Fitting an antibody Fv to a metal-sulfur cluster assembly factor

A site that mixes aromatic and aliphatic side chains with charged groups and exposed loop backbone poses a double problem: a binder must cover the greasy parts without stranding polar atoms away from water. Such is the site on this target, a metal-sulfur cluster assembly factor from Bacteroidota. All structures and outcomes here are computed predictions, not measurements, and real binding may differ.

Target sequence: METKAPDTLERVLETLKYIIDPEIGINIVDLGLVYKVTAEEERIYIELTLTTKGCPMSGTITTATQQILKRMFPTHGIEVELVWWPMWSPELITDEGRRQLDKM

Starting Fv: VH: EVKLVESGGGLVKPGGSLKLSCAASGFTFSDYWMSWVRQTPEKRLEWVATITSDGDHVYSLDSVKGRFTFFRDNARNTLYLQMSSLRSEDTAMYFCSRYQSINFFDYWGQGTLVTVSS VL: DVLMTQTPLSLPVGLGDQASISCRSSQSLVLPDGITALEWYLQKPGQSPKLLIYKLSERASGVPDRFSGSGSGTDFTLKISRVEAEDLGVYYCFQQLTTPPTFGGGTKLEIK

Computed backbone of the complex, before any changes:
Amino acid sequence: METKAPDTLERVLETLKYIIDPEIGINIVDLGLVYKVTAEEERIYIELTLTTKGCPMSGTITTATQQILKRMFPTHGIEVELVWWPMWSPELITDEGRRQLDKM
Amino acid sequence: EVKLVESGGGLVKPGGSLKLSCAASGFTFSDYWMSWVRQTPEKRLEWVATITSDGDHVYSLDSVKGRFTFFRDNARNTLYLQMSSLRSEDTAMYFCSRYQSINFFDYWGQGTLVTVSS
Amino acid sequence: DVLMTQTPLSLPVGLGDQASISCRSSQSLVLPDGITALEWYLQKPGQSPKLLIYKLSERASGVPDRFSGSGSGTDFTLKISRVEAEDLGVYYCFQQLTTPPTFGGGTKLEIK
């Protein structure tokens, strides 16, 4: 397996962990809200969902995601799309997300 | 106990119309997204549509868009499928199912048969 | 659309034997957080399909532990460690990661 440097995909996923769902207090990766990450030479494309369709925070979360990715990946075009399929459920929370919820 | 009971199937000619119903009980219907899945005579399963809990959005096969209309009546705990411009490839047993995200089809009805034949 | 390919189409087994059913997807079913969106359904003769396995390897409520699911991003296996008469029917794999969600073509389990 080639591991000379972290690839862009790994760096994107780590960056996305800085985005916190304000209602739950857990980052969007560990909540299972990140549905797709495409990392190309000059483009990063993200599909996100939210825990509730129609949440008024949807614009805030998508904007925050775009802003942090633009800062960390200034040479890439950043596209963030909000999607609803499949419907989110707590079964999508990672083991790490569950450990963090248990500490609360 | 969760129950889903489909009705409204029958024999129609190509170009015809049918309205299917799915009566739900044993759960809070308005909390759940609901789906239609069909099974062809060759026993292939094909998802047809999923409708959100409040009915404000429908996901469906491209091949049925413009011909099938999906809606629900939460006051009557009933899911509906209005079919028009029916084709022979629409011949199938139509199931309604309760959507549960990563458990997608956790409860199914018994199905109602739609046969489209000249 | 994600193509789901099952093999074999028909699987005759003896009671008490192990059965193994394969499913392949035309693209990865792994979400970025590592969850695999792969399900298995069983349709017994004369019945509606019932959920058997979800999230690749999680058994649905009431499913005996002789059923196990495994796999990697595009290659999936359902195993039945000791086939019983009640296991007769058609098994379908299923993906829900993208629309349209799609089923495999089915594997008919037949008791010899």

Antibody residues are marked HC for heavy chain or LC for light chain, and unmarked residues belong to the target. Numbering runs sequentially along each chain and follows no antibody scheme. At the start, both chains gather around target W85, while the first LC loop reaches the stretch from V34 to V37. Each round is compared with the parent sequence, the best design so far.

Round 1 mutates T to V at HC position 50, where the threonine rests against W85. The variant ranks lower and is dropped. It cannot be placed on the target with confidence, so contacts offer no explanation. Since valine has nearly the shape of threonine, the hydroxyl may be what matters.

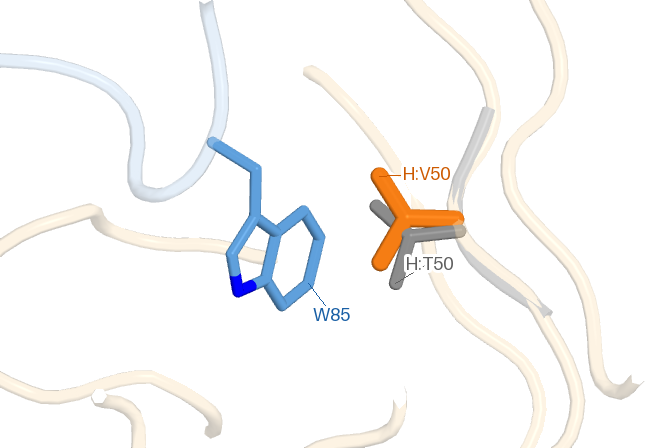
T to V at HC position 50, overlaid on the parent's pose, with the old side chain in gray, the new one in orange and target W85 in blue. Dashes in these pictures mark polar contacts in a single prediction; the text goes by what most predictions agree on, which may be fewer bonds.

Round 2 changes Y to G at HC position 59, another neighbor of W85. This comes out far behind in the prediction, and the parent stays. Again no reliable pose emerges. Losing the whole side chain, ring and hydroxyl alike, plausibly removes part of the wall around the tryptophan.

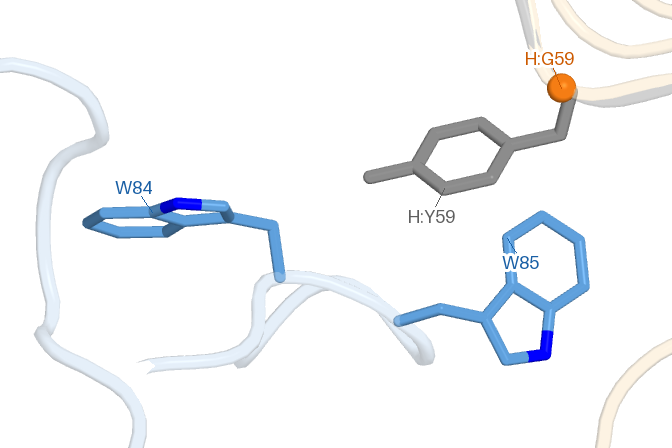
Y to G at HC position 59, overlaid on the parent's pose beside target W84 and W85.

Round 3 tries A to F at LC position 37, where the alanine makes no lasting contact with the target. The variant ranks higher and becomes the parent sequence. The new ring lies against P86 and L92, probably covering a nonpolar patch that a methyl group cannot reach.

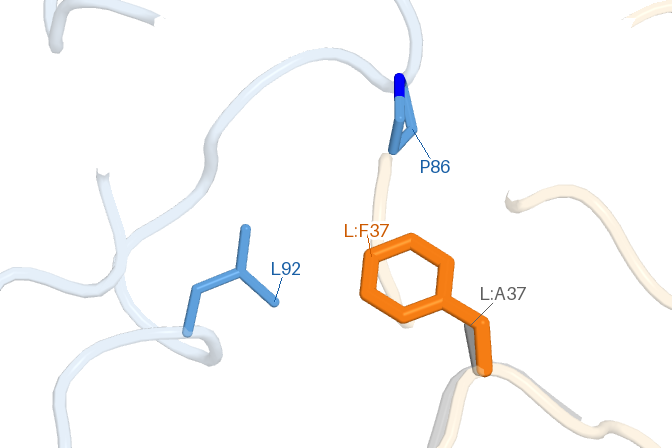
A to F at LC position 37, with target P86 and L92.

Round 4 combines S to G at HC position 101, P to R at LC position 32 and L to A at LC position 97. The serine contacts M87 and hydrogen bonds to its backbone, the proline sits against L13 and V34 through V37, and the leucine grazes W85 and P86. The combination ranks far lower and is discarded. HC G101 only brushes M87, LC R32 keeps just L13, and LC A97 remains marginal. HC Y99 also leaves W85, and LC D33 leaves T94. Thinner packing is a likely cause, though no single mutation can be blamed.

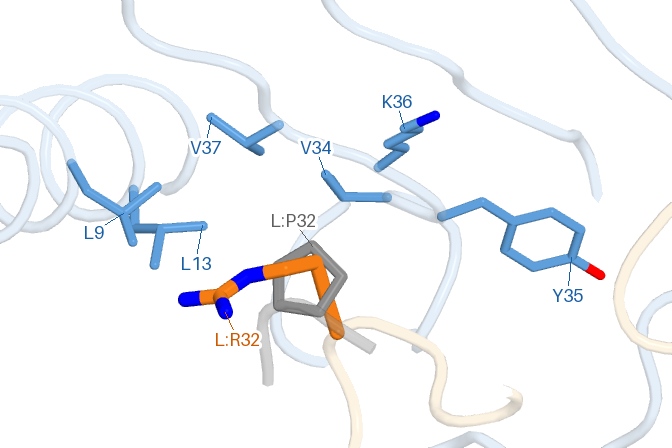
P to R at LC position 32, with target L9, L13 and V34 through V37.

Round 5 mutates P to S at LC position 32, the same proline that meets L13 and V34 through V37. The serine version comes out behind and is not kept. It hydrogen bonds to the backbone of V34 but gives up the proline's packing, while LC D33 loses T94 and LC K55 loses its bond to the E91 backbone. The polar contact seems a poor trade for a ring that both covers the surface and stiffens the loop.

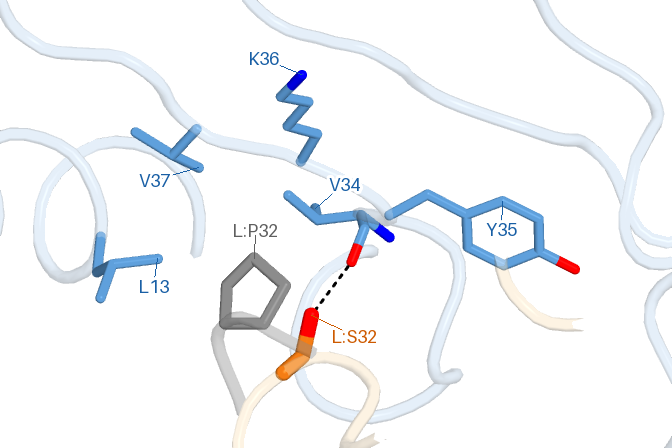
P to S at LC position 32, with target L13 and V34 through V37.

Round 6 makes three LC mutations: K to R at position 55, L to F at position 97 and T to S at position 99. The lysine holds E91 through a salt bridge and a backbone hydrogen bond, close to the like charge of R98. The leucine skims W85 and P86, and the threonine leans on W85. The prediction puts this variant far behind, leaving the parent unchanged. LC R55 hardly reaches E91, LC F97 makes only glancing contacts, and LC S99 still meets W85, while LC P32 slips off K36 and V37. The lost salt bridge may contribute, since keeping a charge does not guarantee keeping its geometry.

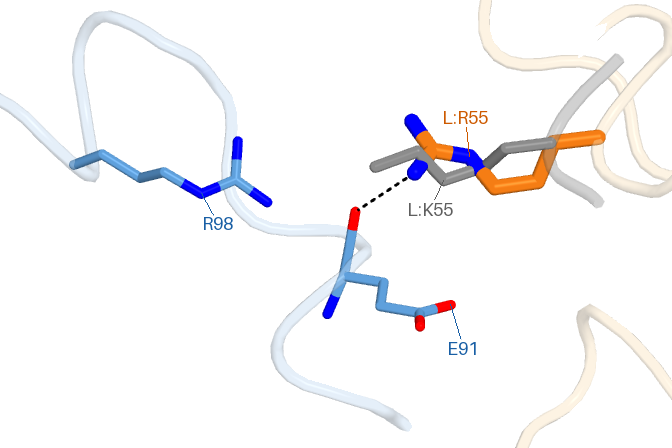
K to R at LC position 55, with target E91 and R98.

Round 7 isolates L to F at LC position 97, at the fringe of W85 and P86. It ranks lower and is set aside. The ring settles against Y35 and P86, but LC L31 loses Y35, so the larger residue may simply displace a neighbor. The setback is smaller than in round 6, suggesting that one or both of the other mutations there add to the cost.

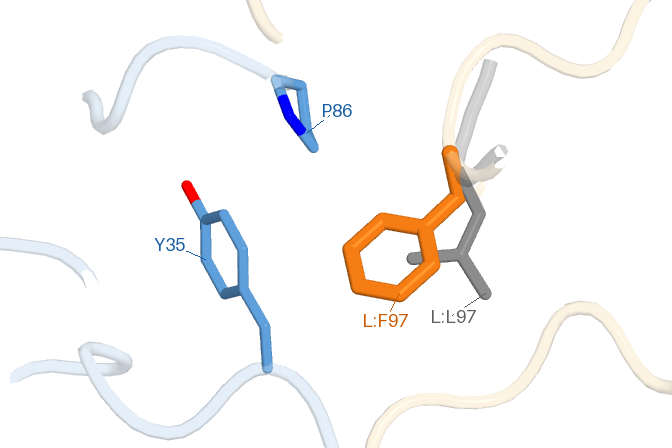
L to F at LC position 97, with target Y35 and P86.

Round 8 changes F to L at LC position 37, where the ring presses on P86 and L92. Leucine comes out ahead in the prediction and is carried forward. It touches both residues only lightly, so the contacts do not explain the gain. Perhaps a medium nonpolar side chain fills more space than alanine with less crowding than phenylalanine.

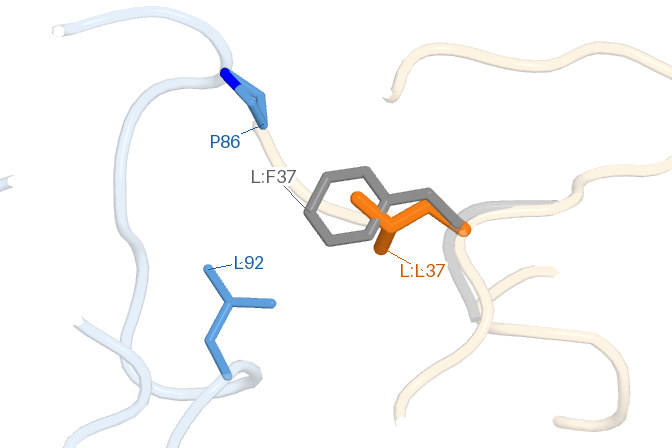
F to L at LC position 37, with target P86 and L92.

Round 9 tests P to L at LC position 32, where the proline now spans V34 through V37. The result ranks lower, so proline stays. Leucine reaches L13, V34 and V37 but misses Y35 and K36. New packing appears elsewhere, at S89, L92 and P86, yet LC D33 and LC K55 suffer the same losses as in round 5. Nonpolar character alone seems unable to replace proline's shape and backbone constraint.

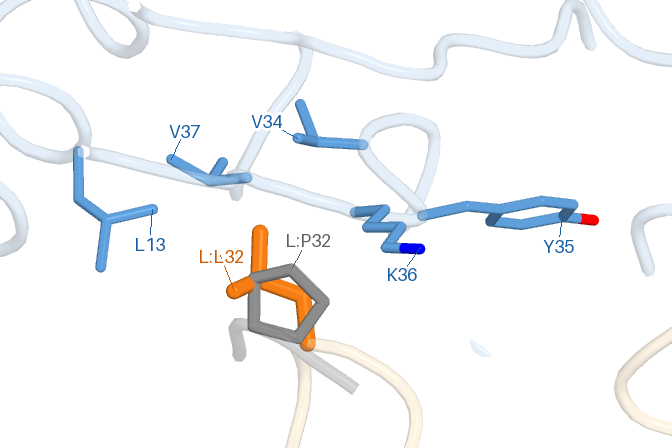
P to L at LC position 32, with target L13 and V34 through V37.

Round 10 mutates T to H at LC position 99, which borders W85. The variant falls far behind in the prediction and is rejected. Histidine still contacts W85, leaving no obvious explanation, though its larger ring may fit awkwardly in this crowded spot.

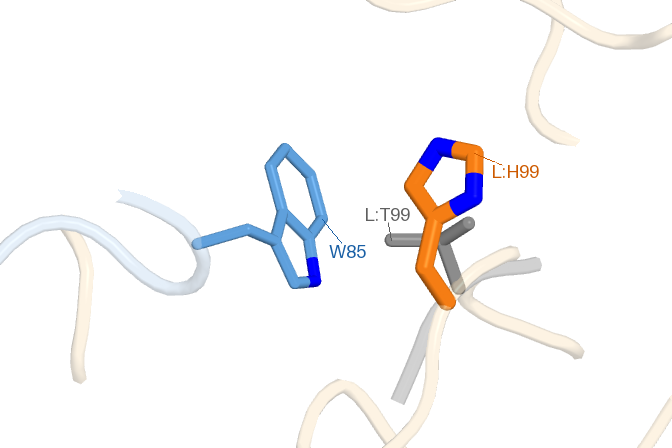
T to H at LC position 99, with target W85.

Round 11 makes the mutation Y to F at HC position 59, removing the hydroxyl from a ring that lies against W85. It ranks far lower, and tyrosine is retained. Phenylalanine contacts W85 and P86, but the antibody sits in a different pose. Together with round 2, this suggests that the complete tyrosine helps set the orientation, although no hydrogen bond from it to the target is seen.

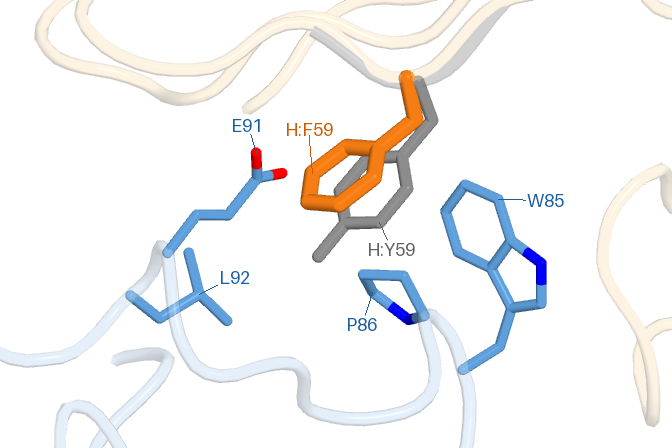
Y to F at HC position 59, with the parent overlaid on the new pose near target W85, P86, E91 and L92.

Round 12 brings together H to D at HC position 57, F to L at HC position 105 and D to N at LC position 33. Neither HC residue has a steady target contact, and the LC aspartate rests on T94. This set comes out ahead, and all three mutations enter the parent sequence. HC D57 forms a salt bridge with K53, while HC L105 stays out of contact. LC N33 packs against V29 and T94 and hydrogen bonds to the backbones of V29 and L92, which suits an amide that can donate where aspartate cannot. HC N103 takes over backbone bonding to M87 from HC Y99 and HC S101, HC W33 gains W85, and LC L31 gains L92. Better polar pairing probably helps, but the credit cannot be divided.

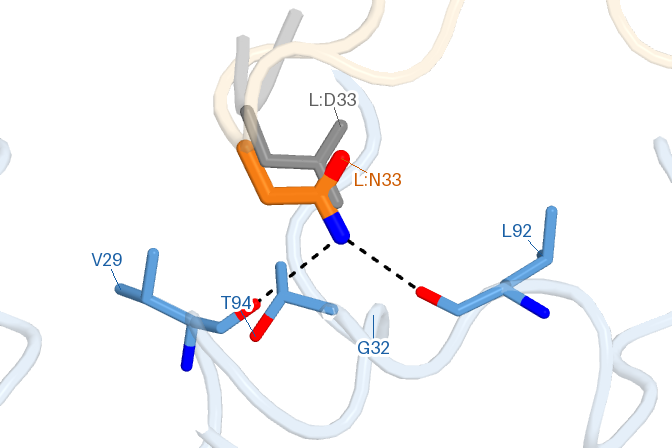
D to N at LC position 33, with target V29, G32, L92 and T94.

Round 13 alters the first LC loop with L to Y at position 31, P to R at position 32 and L to I at position 37. Beforehand, LC L31 contacts Y35 and L92, the proline covers V34 through V37, and LC L37 brushes P86 and L92. The trio ranks far lower and is dropped. The tyrosine lies on P86 and L92, the arginine touches Y35 and bonds to the V34 and Y35 backbones, and the isoleucine loses touch. The HC picks up contacts with W84 and K53, but LC I35 leaves L92 and LC K55 loses its backbone bond to E91. The loop's fit appears disrupted, consistent with the other proline replacements.

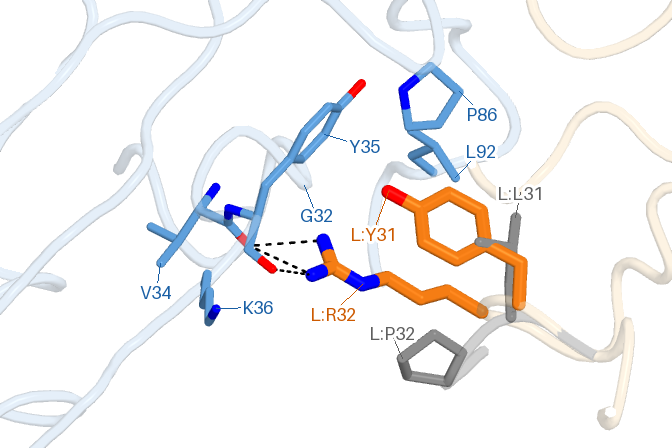
P to R at LC position 32 and L to Y at LC position 31, with the parent overlaid on the new pose near target V34, Y35, P86 and L92.

Round 14 combines S to I at HC position 101, N to D at HC position 103 and N to L at LC position 33. The serine now touches S89, HC N103 lies against P86 and M87 and bonds to the M87 backbone, and LC N33 engages V29, L92 and T94. The variant comes out far behind and is not adopted. HC I101 contacts M87 and S89, but HC D103 disengages and LC L33 keeps only its packing with V29. Although HC Y99 regains its bond to M87, removing both amides is a plausible cause.

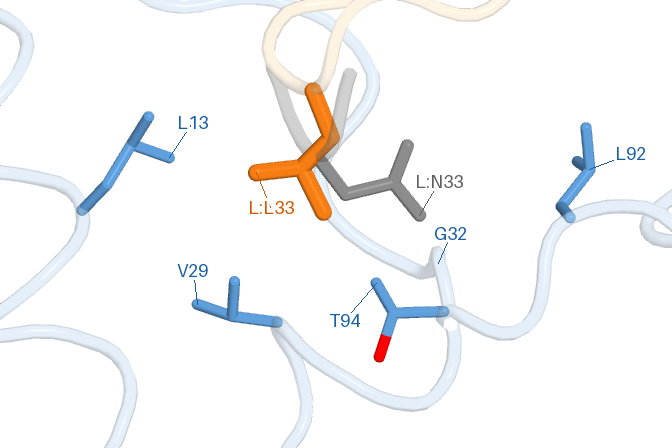
N to L at LC position 33, with target L13, V29, G32, L92 and T94.

Round 15 restores three starting residues: D to H at HC position 57, N to D at LC position 33 and L to A at LC position 37. The outgoing residues respectively pair with K53, bond to the V29 and L92 backbones, and graze P86 and L92. The variant ranks far lower, so the parent stands. Its pose is too uncertain for contacts to be read. Only HC L105 distinguishes it from the start, which suggests that this leucine cannot sustain the gains alone.

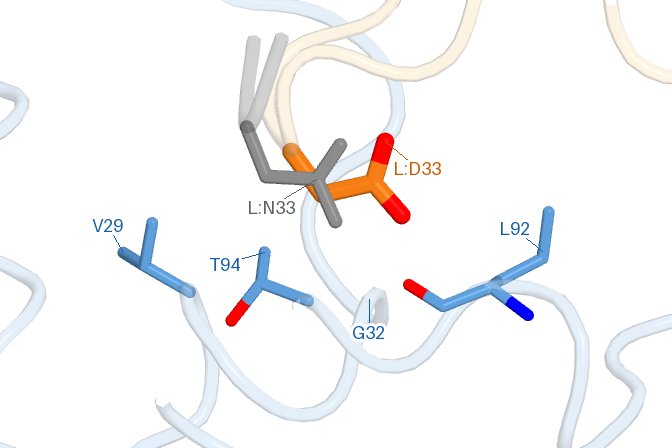
N to D at LC position 33, overlaid on the parent's pose beside target V29, G32, L92 and T94.

The best design overall is the one from round 12, carrying HC D57, HC L105, LC N33 and LC L37. It ranks far higher than the starting Fv, and its interface is predicted with confidence.

Final Fv: VH: EVKLVESGGGLVKPGGSLKLSCAASGFTFSDYWMSWVRQTPEKRLEWVATITSDGDDVYSLDSVKGRFTFFRDNARNTLYLQMSSLRSEDTAMYFCSRYQSINFLDYWGQGTLVTVSS VL: DVLMTQTPLSLPVGLGDQASISCRSSQSLVLPNGITLLEWYLQKPGQSPKLLIYKLSERASGVPDRFSGSGSGTDFTLKISRVEAEDLGVYYCFQQLTTPPTFGGGTKLEIK

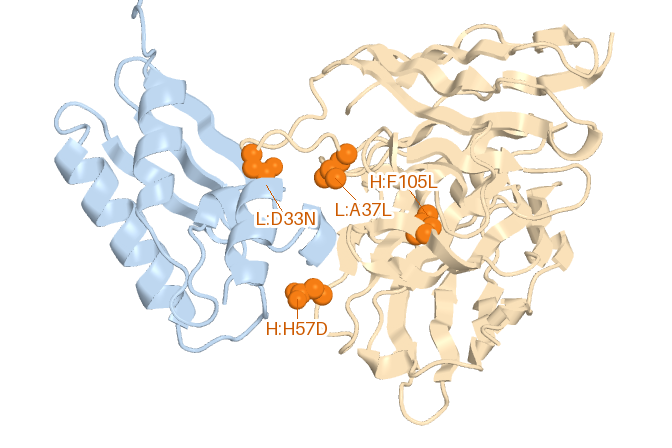
The whole final complex, with the target in pale blue, the antibody in pale orange and the side chains that differ from the start as orange spheres.

The predictions favor a binder that surrounds target W85 with aromatic HC W33, HC Y59 and HC Y99 and compact HC T50, LC T99 and LC P101, plus a hydrogen bond from the backbone of LC Q96. They favor proline at LC position 32 against V34 through V37, and aliphatic side chains around L92, supplied by HC I102, LC L31 and LC I35. At LC position 37, leucine is preferred to phenylalanine, and phenylalanine to alanine.

Around that packing, the favored design offers asparagine amides to the target backbone from LC position 33 and HC position 103, and matches charges by setting LC K55 against E91 and HC D57 against K53, though these positions are tested only in combinations. The predictions argue against replacing LC P32, putting rings at LC positions 97 and 99, or removing the hydroxyls of HC T50 and HC Y59, however conservative that looks.